Redesigning a minibinder for an Arthrobacter Hsp90 activator homologue

The target was the Activator of Hsp90 ATPase homologue 1/2-like C-terminal domain-containing protein from Arthrobacter.

Target sequence: MDTSLFSHAPREPEPAKNAEPVHCRVTVARDSREAFEGFTDLIHLWWPVESHSVAGEGSHVEFEDKVITETSIQDEVLVWGEILDWVPDSHLRLTWHPGTSPAASGELRIDFAEAAPGSTEIHLAHSGWENMPDGQQQRAAYAAGWPEVLARYVRFMGGPA

Starting binder: MSEEEKRRKIRKRLKELYKRPWEKEKKKKEVKPVVFFEDLSEEEKAKSLAEQIKSGASLAKAVFIAIEEGYNIEFLEKLAEELEK

Modelled complex:
């Protein structure tokens, strides 16, 4: 029996490029503790809310209580993601669904690795695109957007290594 | 106090810089625009922004503009110090 299994289960050796994680790498001239603290404890100071947020100007982004949230100027709390792993100075991993539902969530992993004494490479990987109805459009938007967001983080931290 | 202890206290200050009740009180009223004076020294810029914030300008907008102008966490530490005076 030539079953319909072939019609619904073909393995593609090269899946669509939009299924690959978005990768973005930056460096800062700070050790991994400072880089991690700047990325997390101080995110409210550098995240570009006027251009990369759900609520826009004046909103407040923070990590607290195992989530990352944006709080609008009207005190509306908007959950961007849920923390899955939190390893100080080393990495964090979280779901990511700003402005969408958790059912359409991707996943972020951010690694902090000493590149040299006093220098840290930050590697962001954003995945989960094949599980979203509009994953290709979302992937393209984040591929363009993450470099802009991380460039602001680098500027806030005093520039690249 | 050691330099490490001073830095830790300043970082705690930065973490608390956007306390929601403080920004809520400002958001209930007209928010004054932020003016960034290019000809001032870095210390004078931080003092100027702090005075504007105390007079009703948005802290969030002042921080946004400072980073857009190329300033960094060390400048924001100076701003936080001026806000506490």

All structures and outcomes here were predicted by computer, and none was measured.

Round 1 tried L17F/F64H/L76R. The binder's Leu17 grazed target Leu45, its Phe64 lay against target Glu50 and Arg152, and its Leu76 against target Leu45 and Phe156. The variant's predicted hold on the target was far weaker, and it had no reliable pose. A charged arginine probably suited that greasy patch poorly, though any of the mutations could have been responsible.

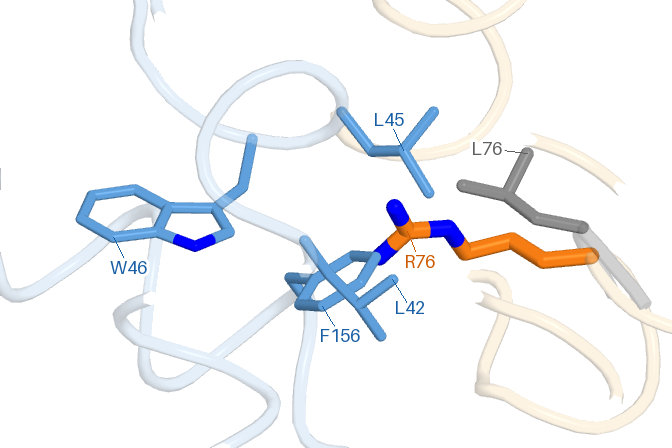
L76R overlaid on the earlier pose near target Leu45 and Phe156, with the old side chain gray, the new one orange and target residues blue. Here and below, any dashes link polar atoms that lie close in one sampled model; the text follows the consensus of the predictions, so the two can differ.

Round 2 made Y18S/I67A/N72D. Binder Tyr18 rested on the target's His44, Leu45 and His60, Ile67 on its Trp46 and Arg152, and Asn72 on its Phe156 and Gly158. As a binder, the variant was predicted to be far inferior to the starting design. No trustworthy pose emerged, perhaps because serine and alanine left too little bulk to cover the target.

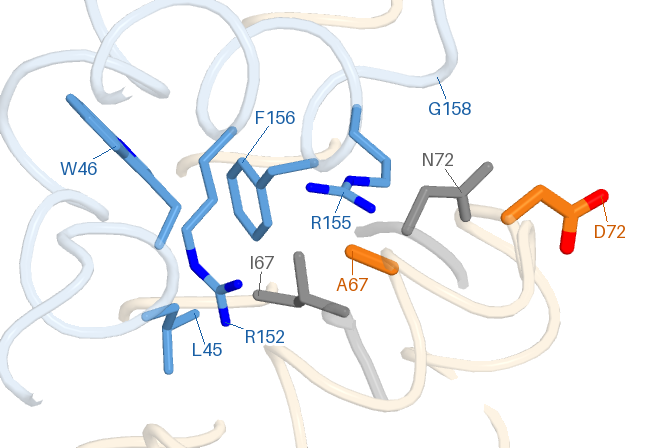
I67A and N72D overlaid on the earlier pose near target Trp46, Arg152, Phe156 and Gly158.

Round 3 paired Y18H/E74D, changing that same tyrosine and a glutamate that formed a salt bridge with target Arg30. The swap boosted predicted binding, and the variant became the working design. Binder His18 lost target Leu45 but stayed on His44 and His60, hydrogen bonding to the latter, while Asp74 kept the bridge. The binder's Ile67 also reached target Phe156, and its Ile73 reached Met157. Closer nonpolar packing may have helped, but neither mutation was tested alone.

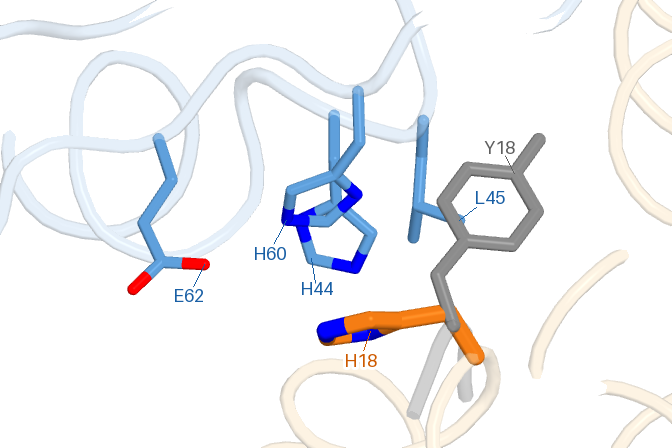
Y18H beside target His44, Leu45 and His60.

Round 4 introduced H18Y/P21K/F37Y. Binder His18 sat on target His44 and His60, while Pro21 and Phe37 had no lasting contact. The mutations were computed to stabilize binding greatly, and all were carried forward along with Asp74. The restored Tyr18 regained target Leu45 and hydrogen bonded to the backbone of His44, and binder Lys19 engaged target His60 and Glu62. Lys21 and Tyr37 stayed off the target. The starting design also had Tyr18, so its surroundings presumably mattered too; replacing a helical proline may have let the first helix settle differently.

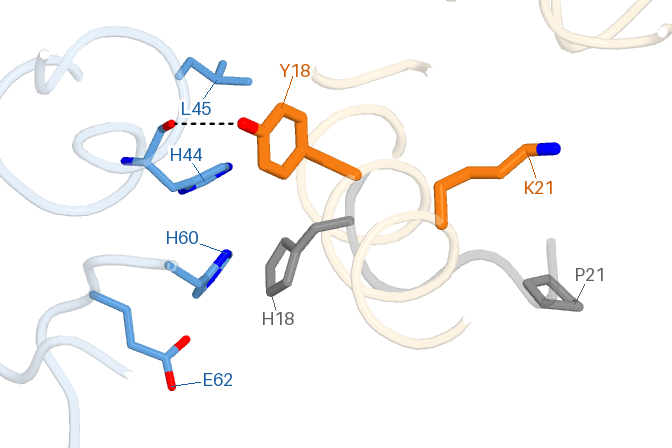
H18Y and P21K, shown with target His44, Leu45, His60 and Glu62.

Round 5 tested K61E/L76F. In the working design, binder Lys61 had no persistent partner and Leu76 lay on target Phe156. Predicted affinity turned out lower. Glu61 made no lasting contact and Phe76 still met Phe156, but binder Tyr18 lost its hydrogen bond, as did Glu4 its salt bridge to target Arg33. The larger ring may have nudged the binder out of place.

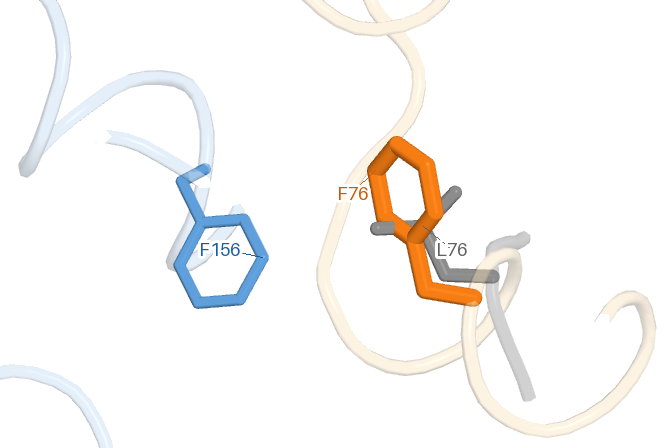
L76F next to target Phe156.

Round 6 brought R7Y/Y18L/I73L. Binder Arg7 sat near the like-charged target Arg30, and Tyr18 occupied its site on target His44, Leu45 and His60. Binder Ile73 leaned on target Phe156, their backbones hydrogen bonded. Interaction was predicted to be strongly disfavoured, and no dependable pose was found. Leucine lacks tyrosine's ring and hydroxyl, which offered one possible explanation.

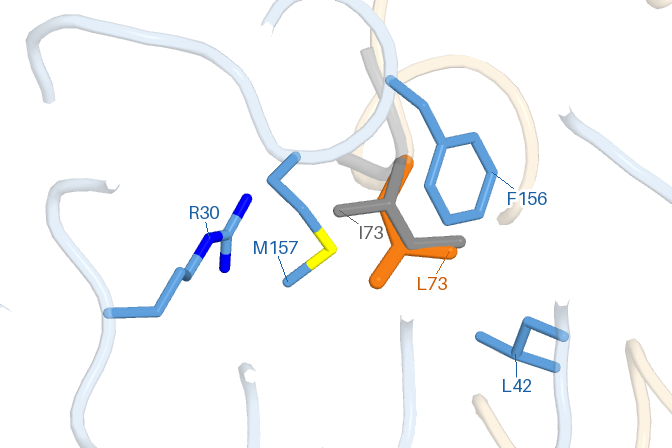
I73L among target Leu42, Phe156 and Met157.

Round 7 combined K24I/L76F. Binder Lys24 had no regular target contact, and Leu76 touched target Phe156. The modelled grip was weaker than the working design's. Ile24 found no partner, Phe76 stayed on Phe156, and binder Ile73 added target Leu42 and Met157, yet Tyr18 again lost its hydrogen bond. The echo of round 5 suggested that phenylalanine fitted less well than leucine.

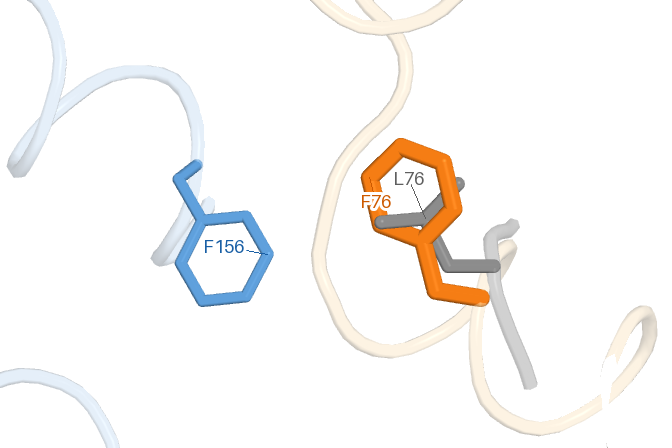
L76F against target Phe156.

Round 8 made Y18A/K26M. Besides the tyrosine on target His44, Leu45 and His60, this replaced a lysine that lay on the target's Ile73 and paired with its Asp75. The variant was expected to bind far less well than the working design. Binder Ala18 touched target Leu42 and Leu45 and made a backbone hydrogen bond to His60, but lost His44, and Met26 held nothing. Giving up both a broad ring and a salt bridge probably explained the drop.

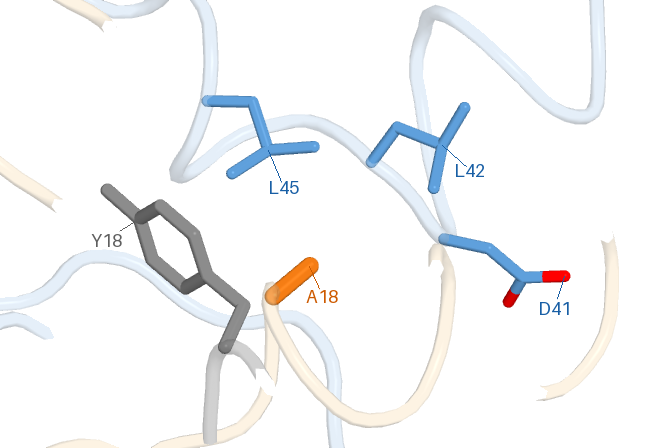
Y18A near target Asp41, Leu42 and Leu45, with the old binder overlaid on the new pose.

Round 9 tried E4K/N72D. Binder Glu4 bridged to target Arg33, and Asn72 sat against target Phe156 and Gly158. These mutations severely impaired predicted binding. Lys4 paired with target Asp31 instead, while Asp72 paired with target Arg30 and kept Gly158 but left Phe156. Binder Tyr18 also lost its hydrogen bond. The new charge pairs apparently could not repay what was displaced.

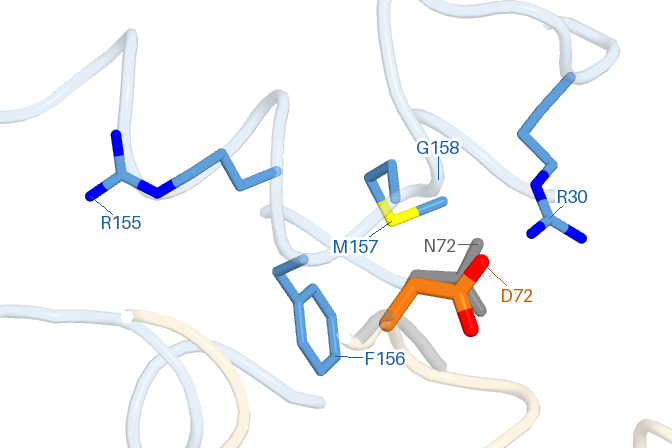
N72D with target Arg30, Phe156 and Gly158.

Round 10 tested Y18H/I67A. Binder Tyr18 held its usual site, and Ile67 by then spanned target Trp46, Arg152, Arg155 and Phe156. The pair was computed to be highly destabilizing for binding, with no credible pose. Since histidine had been tolerated in round 3, suspicion fell on the loss of isoleucine's nonpolar bulk, although the rest of the binder had changed since then.

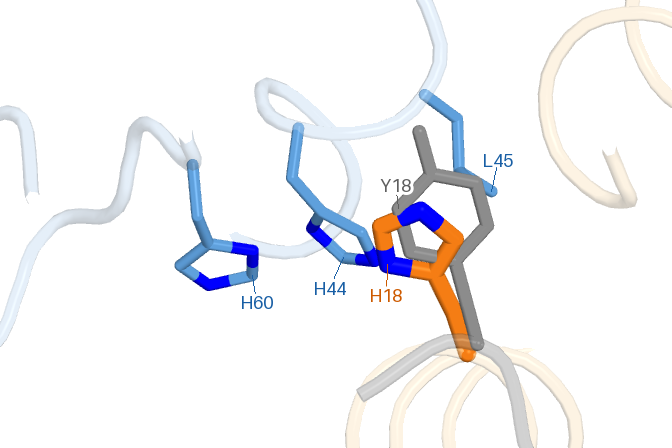
Y18H alongside target His44, Leu45 and His60.

Round 11 introduced E68Q/I73R. Binder Glu68 formed salt bridges with target Arg152 and Arg155, and binder Ile73 lay against target Phe156. Predicted affinity came out far lower, and the binder could not be placed with confidence. Glutamine gave up a complementary charge and arginine brought a charge to a nonpolar spot, so either could have hurt.

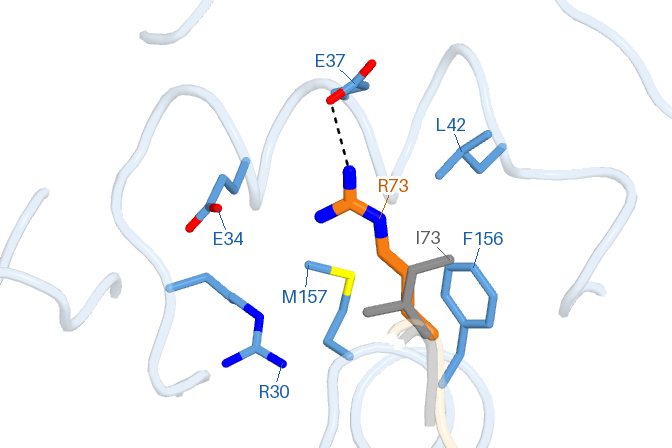
I73R amid target Arg30, Leu42, Phe156 and Met157.

Round 12 made Y18L/K19Q/W22Q along the binder's first helix. Tyr18 and Lys19 both touched target His60, and Lys19 also bridged to Glu62. Binder Trp22 covered target Ser59, His60 and Thr71 and hydrogen bonded to the backbone of Gly58. The modelled interaction was heavily disfavoured. The binder shifted, Leu18 only brushed target His44 and Leu45, and neither glutamine found a lasting partner. Together, the original side chains had probably anchored this helix around His60.

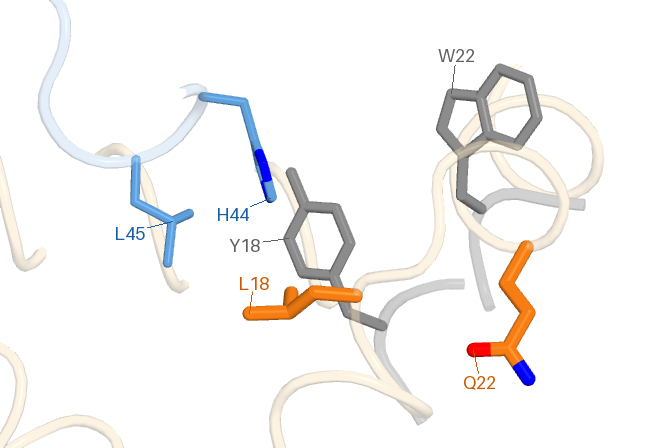
Y18L and W22Q, shown with target His44 and Leu45 and the old binder overlaid on the new pose.

Round 13 tried K19Y/Y71D. Binder Lys19 engaged target His60 and Glu62, while Tyr71 only skimmed target Arg155. The predicted hold was much weaker, and no convincing pose formed. Tyrosine could not replace the salt bridge, though Asp71 may also have disturbed the binder's loop.

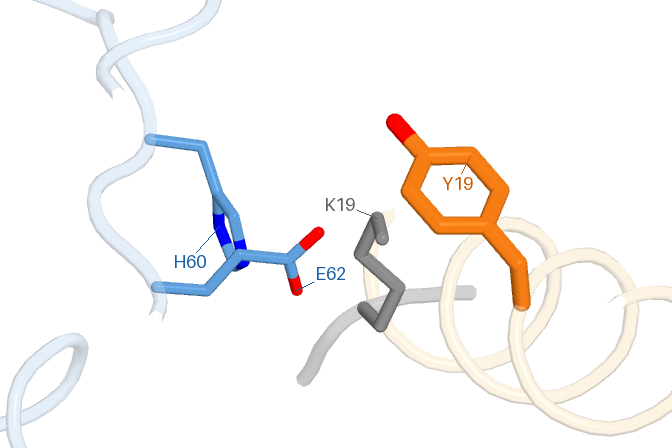
K19Y overlaid on the earlier pose near target His60 and Glu62.

Round 14 combined K26Y/N72W. Binder Lys26 met the target's Ile73 and Asp75, and binder Asn72 its Phe156 and Gly158. This binder was predicted to be greatly inferior to the working design, and its pose was uncertain. A lost charge pair, or a tryptophan too large for the loop's position, could have accounted for that.

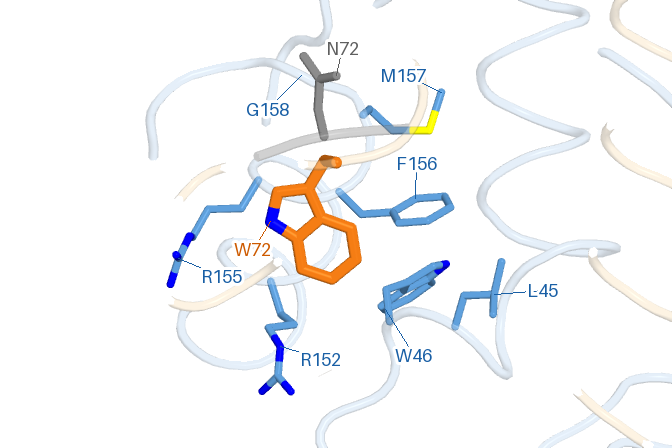
N72W near target Arg155, Phe156 and Gly158.

Round 15 tested W22F/I67A/N72D. Binder Trp22 lay across the target's Gly58 to His60 and Thr71, Ile67 between its Trp46 and Phe156, and Asn72 by its Phe156 and Gly158. The swaps sharply reduced computed binding and left no reliable pose. Phenylalanine could not donate tryptophan's hydrogen bond, but the other mutations had already appeared in poorly faring variants, so the cause stayed open.

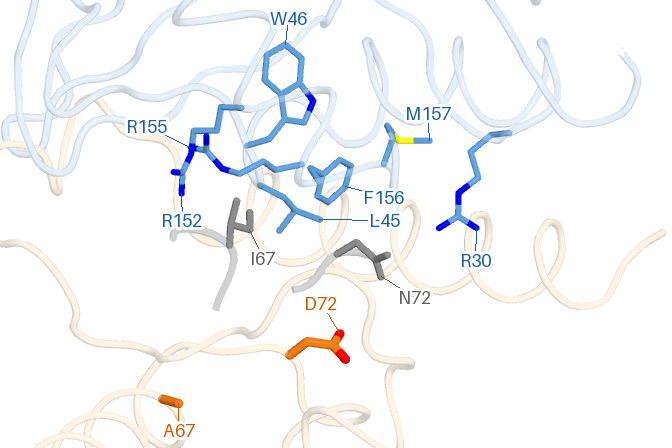
I67A and N72D overlaid on the earlier pose near target Trp46, Arg152 and Phe156.

Round 16 paired R7K/I73M. Binder Arg7 lay near target Arg30, and binder Ile73 had side-chain and backbone contact with target Phe156. The mutations were predicted to destabilize binding considerably. Lys7 remained near Arg30, and Met73 kept the Phe156 contacts while adding target Leu42 and Met157. Binder Tyr18 lost its hydrogen bond, but the contacts did not explain so large a fall.

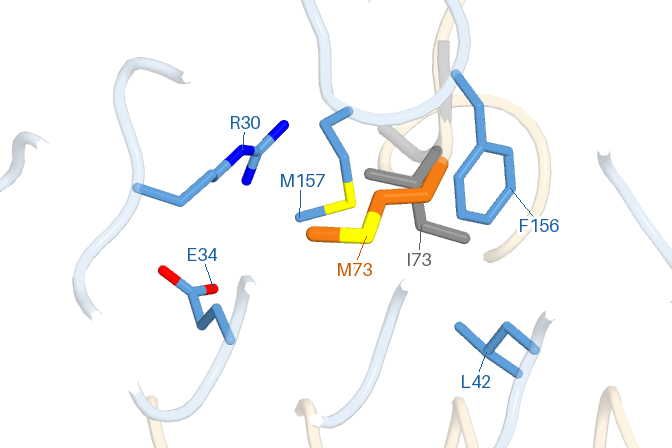
I73M among target Leu42, Phe156 and Met157.

Round 17 made E4W/F64D. Binder Glu4 paired with target Arg33, while Phe64 rested on target Glu50 and Arg152 and made a backbone hydrogen bond to the latter. Predicted affinity turned out higher, and this became the working design. Trp4 spread over target Arg33, Glu34 and Glu37, and Asp64 formed a salt bridge with Arg152 despite lying near the like-charged Glu50. Both looked plausible as contributors, since a flat ring can rest on the carbon stems of charged side chains and aspartate complements arginine.

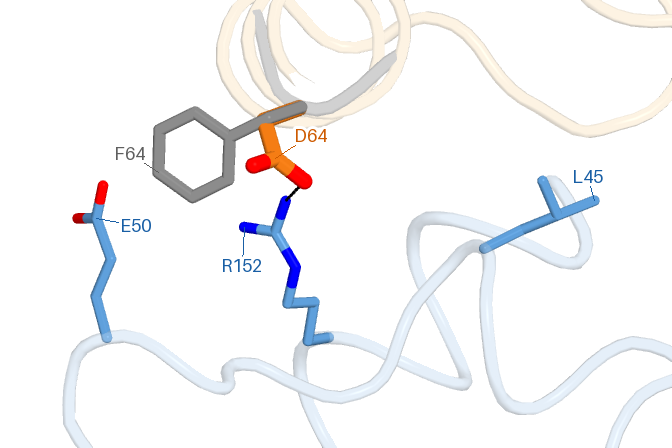
F64D beside target Glu50 and Arg152.

Round 18 tried V63I/I67T. Binder Val63 sat on target Leu45, and Ile67 on target Trp46, Arg152, Arg155 and Phe156. Interaction was predicted to be less favoured than in the working design. Ile63 only grazed Leu45, Thr67 kept just a faint touch on Arg155, and binder Asp64 lost its salt bridge. The smaller, polar threonine probably left this helix poorly seated.

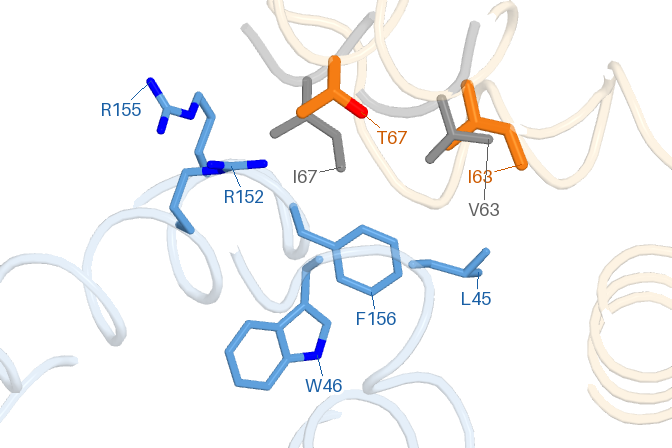
I67T and V63I near target Leu45, Trp46, Arg155 and Phe156.

The best design overall came from round 17 and carried E4W/P21K/F37Y/F64D/E74D. It had a confidently modelled interface and was predicted to bind far better than the starting design.

Final binder: MSEWEKRRKIRKRLKELYKRKWEKEKKKKEVKPVVFYEDLSEEEKAKSLAEQIKSGASLAKAVDIAIEEGYNIDFLEKLAEELEK

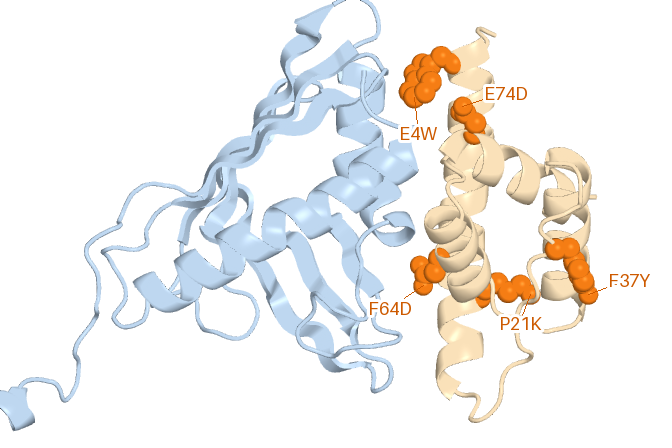
The final complex, with the target pale blue, the binder pale orange and side chains that differ from the start as orange spheres.

For this target, the predictions favoured a nonpolar centre with well-fitting side chains. The binder's Leu14 and Val63 covered target Leu45, its Ile67 reached Trp46 and Phe156, and its Ile73 and Leu76 also met Phe156, with Asn72 nearby on Gly158. Around target His60, the preferred set was binder Tyr18 and Trp22, whose rings both packed and hydrogen bonded.

At the edges, the predictions favoured complementary charge: binder Arg7 and Arg11 for target Glu34, Lys15 for Asp41, Lys19 for Glu62, Lys26 for Asp75, Asp64 for Arg152 and Asp74 for Arg30. Binder Trp4 added a broad surface over target Arg33, Glu34 and Glu37.

Since mutations always came in groups, the cautions were tentative. The predictions argued against small or aliphatic residues at binder position 18, shrinking Ile67, replacing Asn72 or Ile73, enlarging or charging Leu76, and removing the charge from Lys19 or Lys26.